Biochemist: Which surface of the target does this nanobody cover? The target is the putative ribosomal protein YlxQ from Acidaminococcaceae.

Its sequence is: MNNDRSVIFALGLAQKAGKIASGDFAVKAALKGGKVKLLIIASDASDNSKKDIYYVAGLYSVKTIEILDREQLGMAIGKAKRTAVAVLDANFANMMKV

The starting nanobody is: EVQLVESGGGVVQPGRSLRLSCAASGFTFIFYLISWVRQAPGKGLEWIGDIFLFGFTFYNPSLKSLVTISRDDSTNTLYLQMNSLRAEDTAIYYCAKAGPPSSMDFDLWGKGTLVTVSS

Here is the predicted structure of the unmutated complex.
Amino acid sequence: MNNDRSVIFALGLAQKAGKIASGDFAVKAALKGGKVKLLIIASDASDNSKKDIYYVAGLYSVKTIEILDREQLGMAIGKAKRTAVAVLDANFANMMKV
Amino acid sequence: EVQLVESGGGVVQPGRSLRLSCAASGFTFIFYLISWVRQAPGKGLEWIGDIFLFGFTFYNPSLKSLVTISRDDSTNTLYLQMNSLRAEDTAIYYCAKAGPPSSMDFDLWGKGTLVTVSS
Repeated sequence: MNNDRSVIFALGLAQKAGKIASGDFAVKAALKGGKVKLLIIASDASDNSKKDIYYVAGLYSVKTIEILDREQLGMAIGKAKRTAVAVLDANFANMMKV
Repeated sequence: EVQLVESGGGVVQPGRSLRLSCAASGFTFIFYLISWVRQAPGKGLEWIGDIFLFGFTFYNPSLKSLVTISRDDSTNTLYLQMNSLRAEDTAIYYCAKAGPPSSMDFDLWGKGTLVTVSS
């Protein structure tokens, strides 16, 4: 419970600070640009989506966690459902790692 | 001075609704997690729920259907809407601010507002 609340809170702040990429294109572009400090995958993402995201994250040696469902992940940053969210700042990323 | 002030409490009949307010001053409201908590007579503290940036809310499962939390960032005010009130909802209602994000412990409390549900 506290871990989810911490992550939701940190995501909101990171989004307000302009340190979030969300949406398939933006996340992949940020990964290729070496900007991603932490990748969050929704727990209810399909197996194929998770496999794809883990593969791409592995290519760029980016830490990945699974937390929140797609609805929660989108709501935490004020958007519609999101399969994945990329955190672009190490300080915010550290707030989310347990 | 940094403070939280609850208001809107009083005596209400069972089945009625009530909206409580929590006004924040002396700090920038949007940068902190603020929660509603209550304490019934002779009981411990019971967490009601939280509200986050962008309106995401997280509720105590036992109260989820009875309460709604909202916020107005322009006035630094948090609200608790309670519906279908019962005698067991009689309590002092507090709002509380979490400390630094790493701790998530409450470090500032209001004085509370008393809600009495009785016929």

Structural biologist: It covers a mostly helical patch, from target Arg5 to Lys16 and from Gln72 to Gly78. The binder's CDR2 lays Phe52, Leu53, Phe54, Phe56 and Phe58 across it, and its Asp50 forms a salt bridge with target Arg5. Binder Leu33 in CDR1 and Pro101 in CDR3 meet target Phe9. Numbering is sequential along each chain, not by an antibody scheme. All structures and binding effects here are computed, not measured.

Biochemist: What happens with F31M and L33I, both in CDR1?

Structural biologist: The mutant comes out level in the prediction, so the starting design remains the incumbent. Phe31 grazes target Phe9 and Leu13, while methionine finds no lasting partner. Isoleucine rests against target Phe9 as leucine does, suggesting that either aliphatic shape serves.

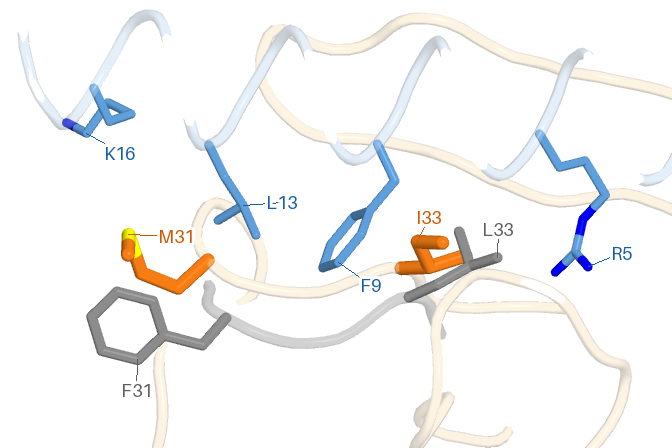
L33I and F31M beside target Arg5, Phe9, Leu13 and Lys16, with old side chains gray, new ones orange and target residues blue. Each close-up shows one of several predicted models, with close polar atoms joined by dashes; some don't hold up in repeat predictions, and the text doesn't count them.

Biochemist: And L53F in CDR2 with S103P in CDR3?

Structural biologist: The prediction is about even, and the incumbent stays. Phe53 keeps leucine's contacts with target Gly12, Leu13 and Lys16 and adds Phe9. Where serine has no steady partner, Pro103 meets target Arg5, Ser6 and Phe9, with a backbone hydrogen bond to Arg5. Binder Pro101 loses target Met95, but the contacts don't explain why the gains bring no advantage.

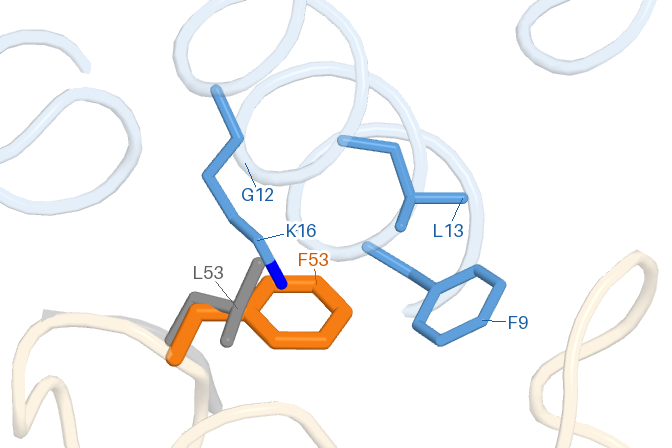
L53F with target Phe9, Gly12, Leu13 and Lys16.

Biochemist: How about A98D and P101G in CDR3?

Structural biologist: This one also ties, and neither mutation is kept. Unlike alanine, Asp98 reaches target Arg5 and forms a salt bridge. Gly101 gives up proline's packing against target Phe9 and Met95, only brushing Ser6 and Lys97. A gain and a loss may be cancelling.

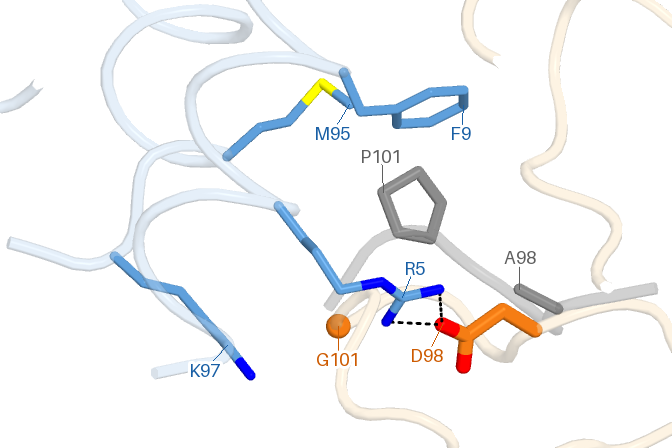
P101G and A98D with target Arg5, Phe9, Met95 and Lys97.

Biochemist: What do F31W and L33D in CDR1 do alongside F56I in CDR2?

Structural biologist: They come out behind in the prediction. The mutant cannot be placed reliably, so its contacts are unknown. In the incumbent, Leu33 lies against target Phe9, and Phe56 against target Ile8, Gln72 and Met75. A charge beside Phe9 or a smaller residue at 56 could hurt, as could the bulkier Trp31.

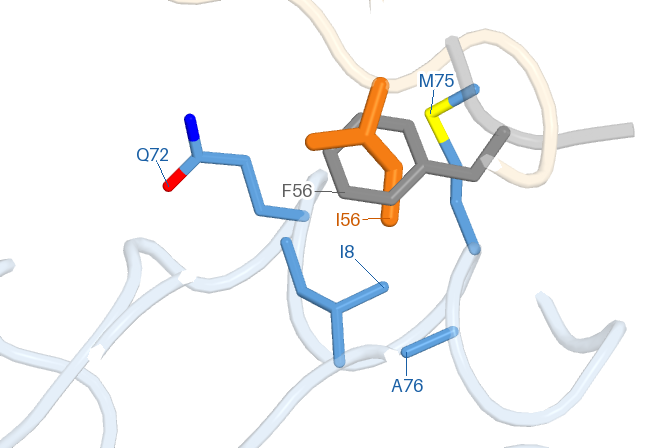
F56I with target Ile8, Gln72, Met75 and Ala76.

Biochemist: What about L53D, with M104S in CDR3?

Structural biologist: That pair falls behind too, with no dependable binding geometry. Leu53 covers target Gly12, Leu13 and Lys16, whereas Met104 only skims target Ser6. Aspartate is costly to strip of water and probably suits that largely nonpolar spot poorly, despite the nearby lysine, though its effect isn't isolated.

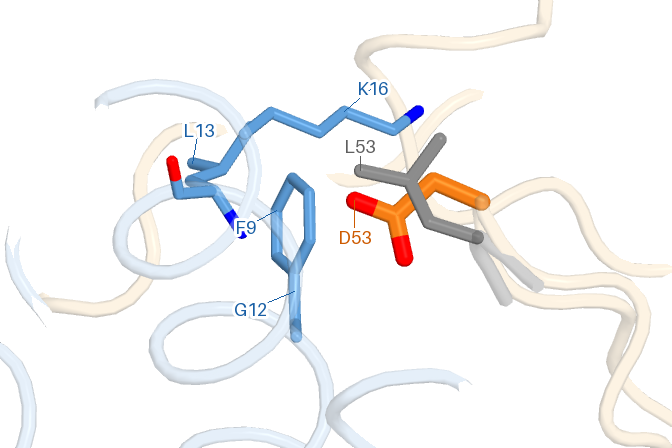
L53D with target Phe9, Gly12, Leu13 and Lys16.

Biochemist: Suppose three CDR2 neighbors change together: F52V, L53F and F54Y.

Structural biologist: The incumbent stays ahead, and the mutant's placement is uncertain. The original residues span target Arg5, Ile8 and Phe9 through to Lys16, Ile77 and Gly78. Valine at 52 offers much less surface than a ring, a plausible cost, but any of the three could contribute.

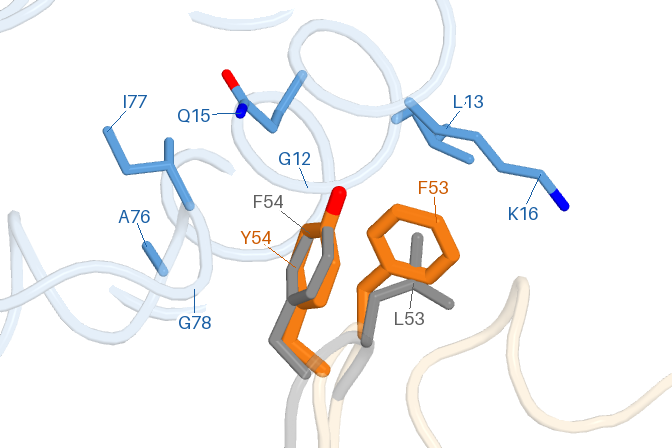
F54Y and L53F with target Gly12, Leu13, Gln15, Lys16 and Ala76 to Gly78.

Biochemist: And F52R by itself?

Structural biologist: It comes out behind, without a trustworthy model of the complex. Phe52 sits against target Arg5, Ile8 and Phe9. Arginine would bring a positive charge to two hydrophobic side chains and another arginine, so I infer that the neutral ring fits better.

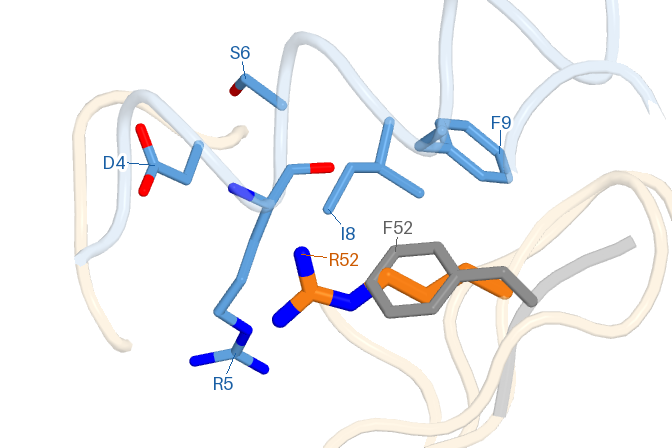
F52R laid onto the earlier design's pose, with target Asp4, Arg5, Ser6, Ile8 and Phe9.

Biochemist: How does L53F fare with S102E and M104G in CDR3?

Structural biologist: The prediction puts it behind and leaves its position unresolved. In the incumbent, Ser102 has no stable contact and Met104 has very little, so lost contacts offer no clear explanation. Glycine might loosen the loop, but that is conjecture.

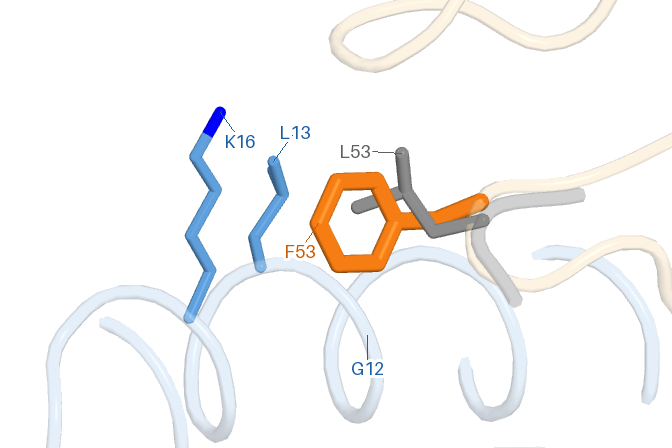
L53F with target Gly12, Leu13 and Lys16.

Biochemist: What does M104F do alone?

Structural biologist: It draws level, leaving the starting design in place. The ring lies against target Arg5 and Ser6, where methionine only brushes Ser6, and binder Phe58 picks up target Ile8. Extra contact here brings no evident gain in predicted binding.

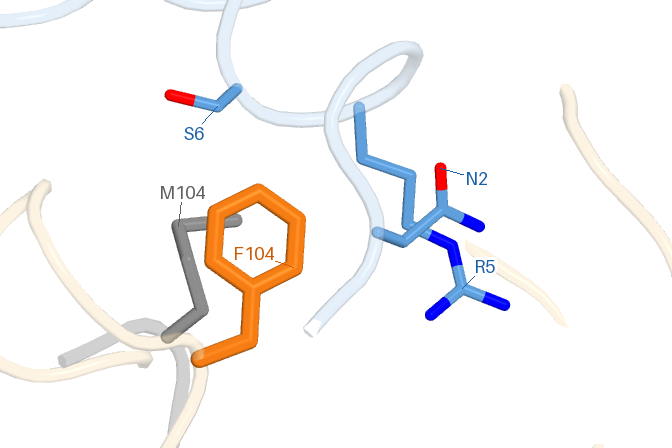
M104F with target Asn2, Arg5 and Ser6.

Biochemist: And F54Y alone?

Structural biologist: This mutant comes out ahead in the prediction and becomes the incumbent. Tyrosine keeps the ring's contacts with target Gly12, Gln15, Lys16, Ile77 and Gly78, and adds a hydrogen bond to the Lys16 backbone. That bond may help, as may new contacts from binder Phe31, Leu53 and Pro101 to target Lys16, Phe9 and Ala10, respectively.

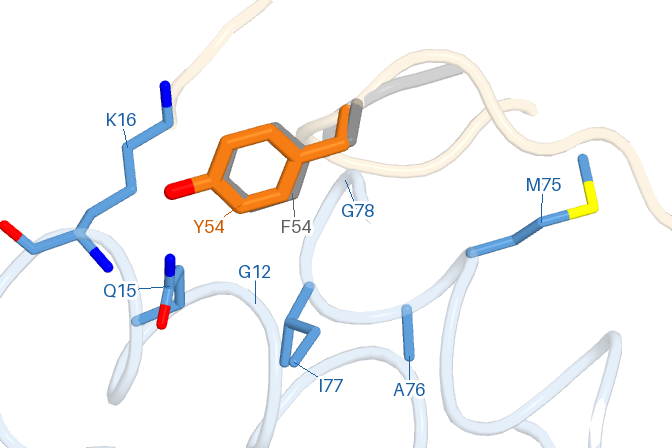
F54Y with target Gly12, Gln15, Lys16 and Met75 to Gly78.

Biochemist: On that background, what about S35Q, F56K and P101Q, one in each CDR?

Structural biologist: They land far behind, and no reliable arrangement emerges. Ser35 hardly reaches target Arg5, but Phe56 covers target Ile8, Gln72 and Met75, and Pro101 covers target Phe9, Ala10, Leu13 and Met95. Flexible polar side chains probably suit these mostly hydrophobic patches poorly, though the blame can't be apportioned.

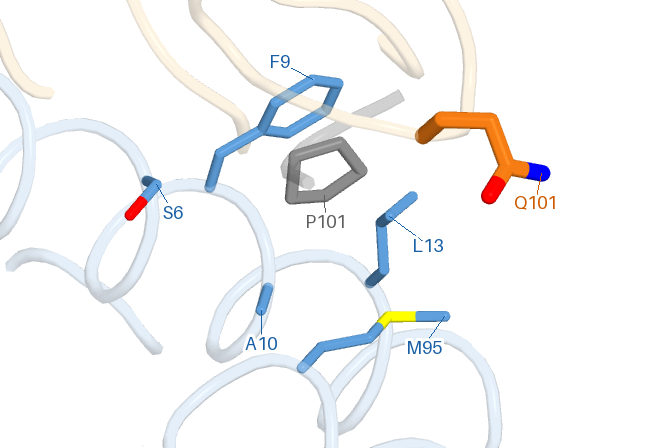
P101Q laid onto the earlier design's pose, with target Ser6, Phe9, Ala10, Leu13 and Met95.

Biochemist: What of L33F and the reversal Y54F, with P100G in CDR3?

Structural biologist: The mutant comes out far ahead, and all three carry forward. Phe33 reaches target Arg5 as well as Phe9. Phe54 loses the hydrogen bond but adds target Ala76, while Gly100, like proline, only grazes target Phe9. Among other shifts, binder Pro101 gains a backbone hydrogen bond to target Arg5, which loses contact with binder Trp47 and Phe52. The larger ring and a freer CDR3 may reorganize the packing around that arginine, but no single mutation can take the credit.

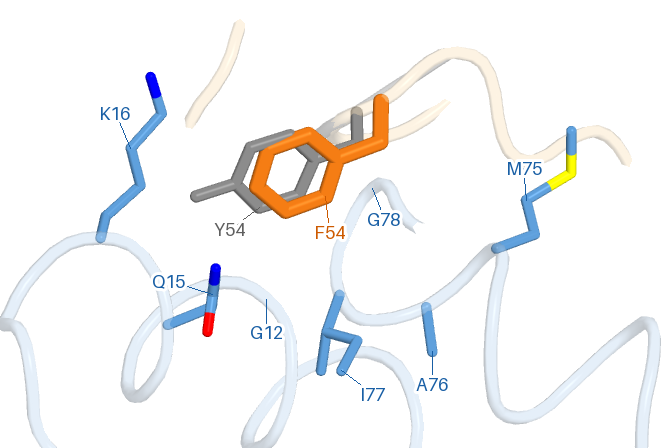
Y54F with target Gly12, Gln15, Lys16 and Met75 to Gly78.

Biochemist: How do S102E and S103P do together in CDR3?

Structural biologist: They come out ahead, giving a new incumbent. Glu102 stays at the fringe of target Arg5, as serine does, with no salt bridge. Pro103 turns a glancing contact with that arginine into real packing and may stiffen the loop. Both mutations appear in earlier mutants that don't advance, so their value may depend on context.

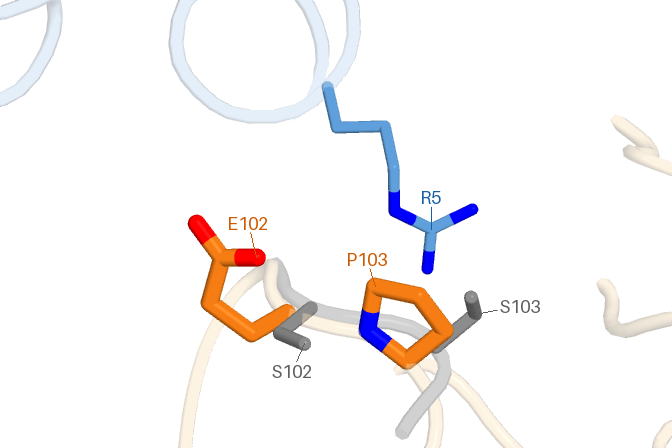
S102E and S103P with target Arg5.

Biochemist: Then L53F with P103V?

Structural biologist: The prediction leaves that pair far behind. Phe53 still meets target Gly12, Leu13 and Lys16, and Val103 still meets target Arg5. However, binder Phe52 loses target Leu13, and binder Phe54 loses target Lys16. Crowding in CDR2 or the loss of proline's rigidity may matter, but such modest contact changes don't fully explain so large a drop.

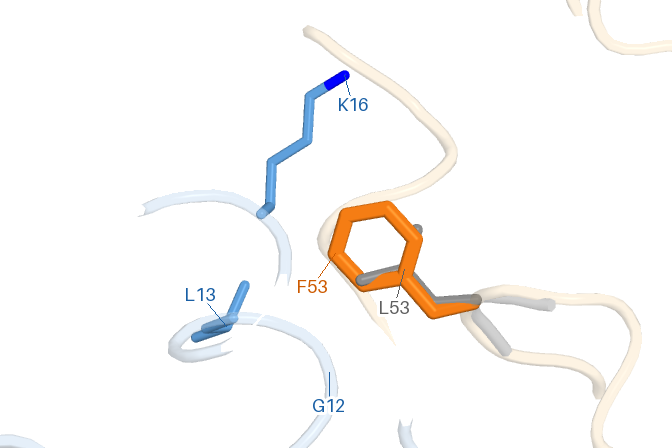
L53F with target Gly12, Leu13 and Lys16.

Biochemist: What happens with F56L and P101G?

Structural biologist: The mutant trails by a wide margin. Phe56 touches target Ile8, Gln72, Met75 and Ala76, and leucine retains only Met75. Gly101 loses proline's backbone hydrogen bond to target Arg5 and its close fit against Arg5, Ser6 and Phe9. Two parts of the interface thin out at once, and either could be responsible.

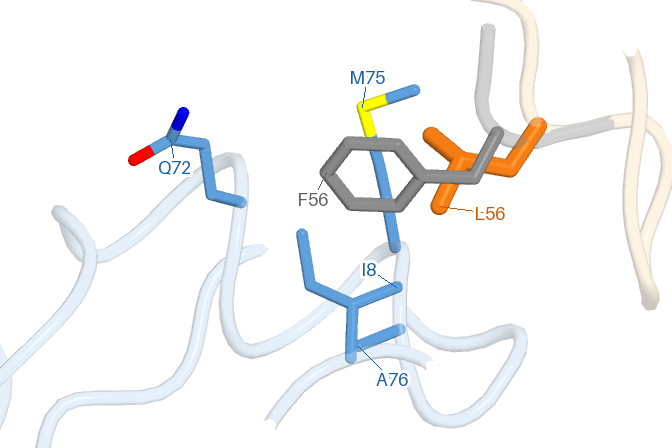
F56L with target Ile8, Gln72, Met75 and Ala76.

Biochemist: And L53F with P101G?

Structural biologist: It comes out far behind, with a placement too uncertain to read contacts from. Losing proline's fit against target Arg5, Ser6 and Phe9 is one possible cause, and extra bulk at binder position 53 is another. Each mutation is part of a tied mutant of the starting design, so the background or the accompanying mutations seem to matter.

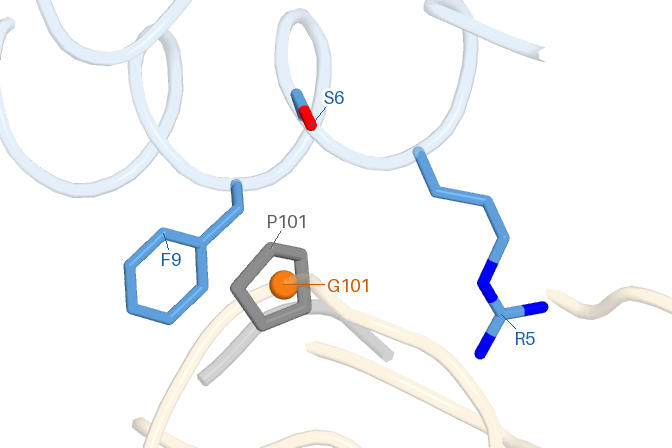
P101G with target Arg5, Ser6 and Phe9.

Biochemist: Which design is best overall?

Structural biologist: The one carrying L33F, P100G, S102E and S103P, with phenylalanine back at 54. It comes out far ahead of the start in the prediction, and its interface is modelled with confidence.

Its sequence is: EVQLVESGGGVVQPGRSLRLSCAASGFTFIFYFISWVRQAPGKGLEWIGDIFLFGFTFYNPSLKSLVTISRDDSTNTLYLQMNSLRAEDTAIYYCAKAGGPEPMDFDLWGKGTLVTVSS

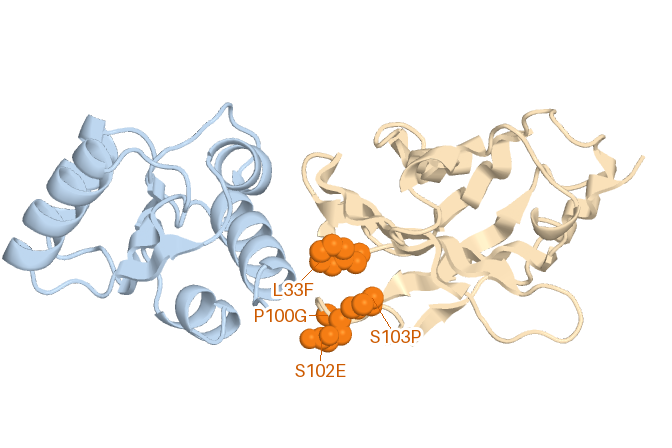
The whole final complex, with the target pale blue, the binder pale orange and side chains that differ from the start as orange spheres.

Biochemist: So what does this target want from a binder?

Structural biologist: The predictions favor a hydrophobic, largely aromatic face over its helices. Binder Phe52 covers target Ile8, Phe9 and Leu13, binder Leu53 and Phe31 meet target Leu13 and Lys16, and binder Phe56 spans target Ile8, Gln72, Met75 and Ala76. Binder position 54 takes a ring beside target Gln15, Lys16 and Ile77. Tyrosine comes out ahead there as a single mutation, although the best design has phenylalanine.

They also favor surrounding target Arg5, with a salt bridge from binder Asp50, rings at 33 and 58, and prolines at 101 and 103, in a loop that also carries Gly100 and Glu102.

They disfavor arginine at binder position 52. With less certainty, because those mutations come in combinations, they also disfavor charges at 33, 53 and 56, smaller side chains at 52 and 56, and replacing either of those prolines in the best design. Phenylalanine at 53 never features in a mutant that comes out ahead, and added contacts alone don't guarantee better predicted binding.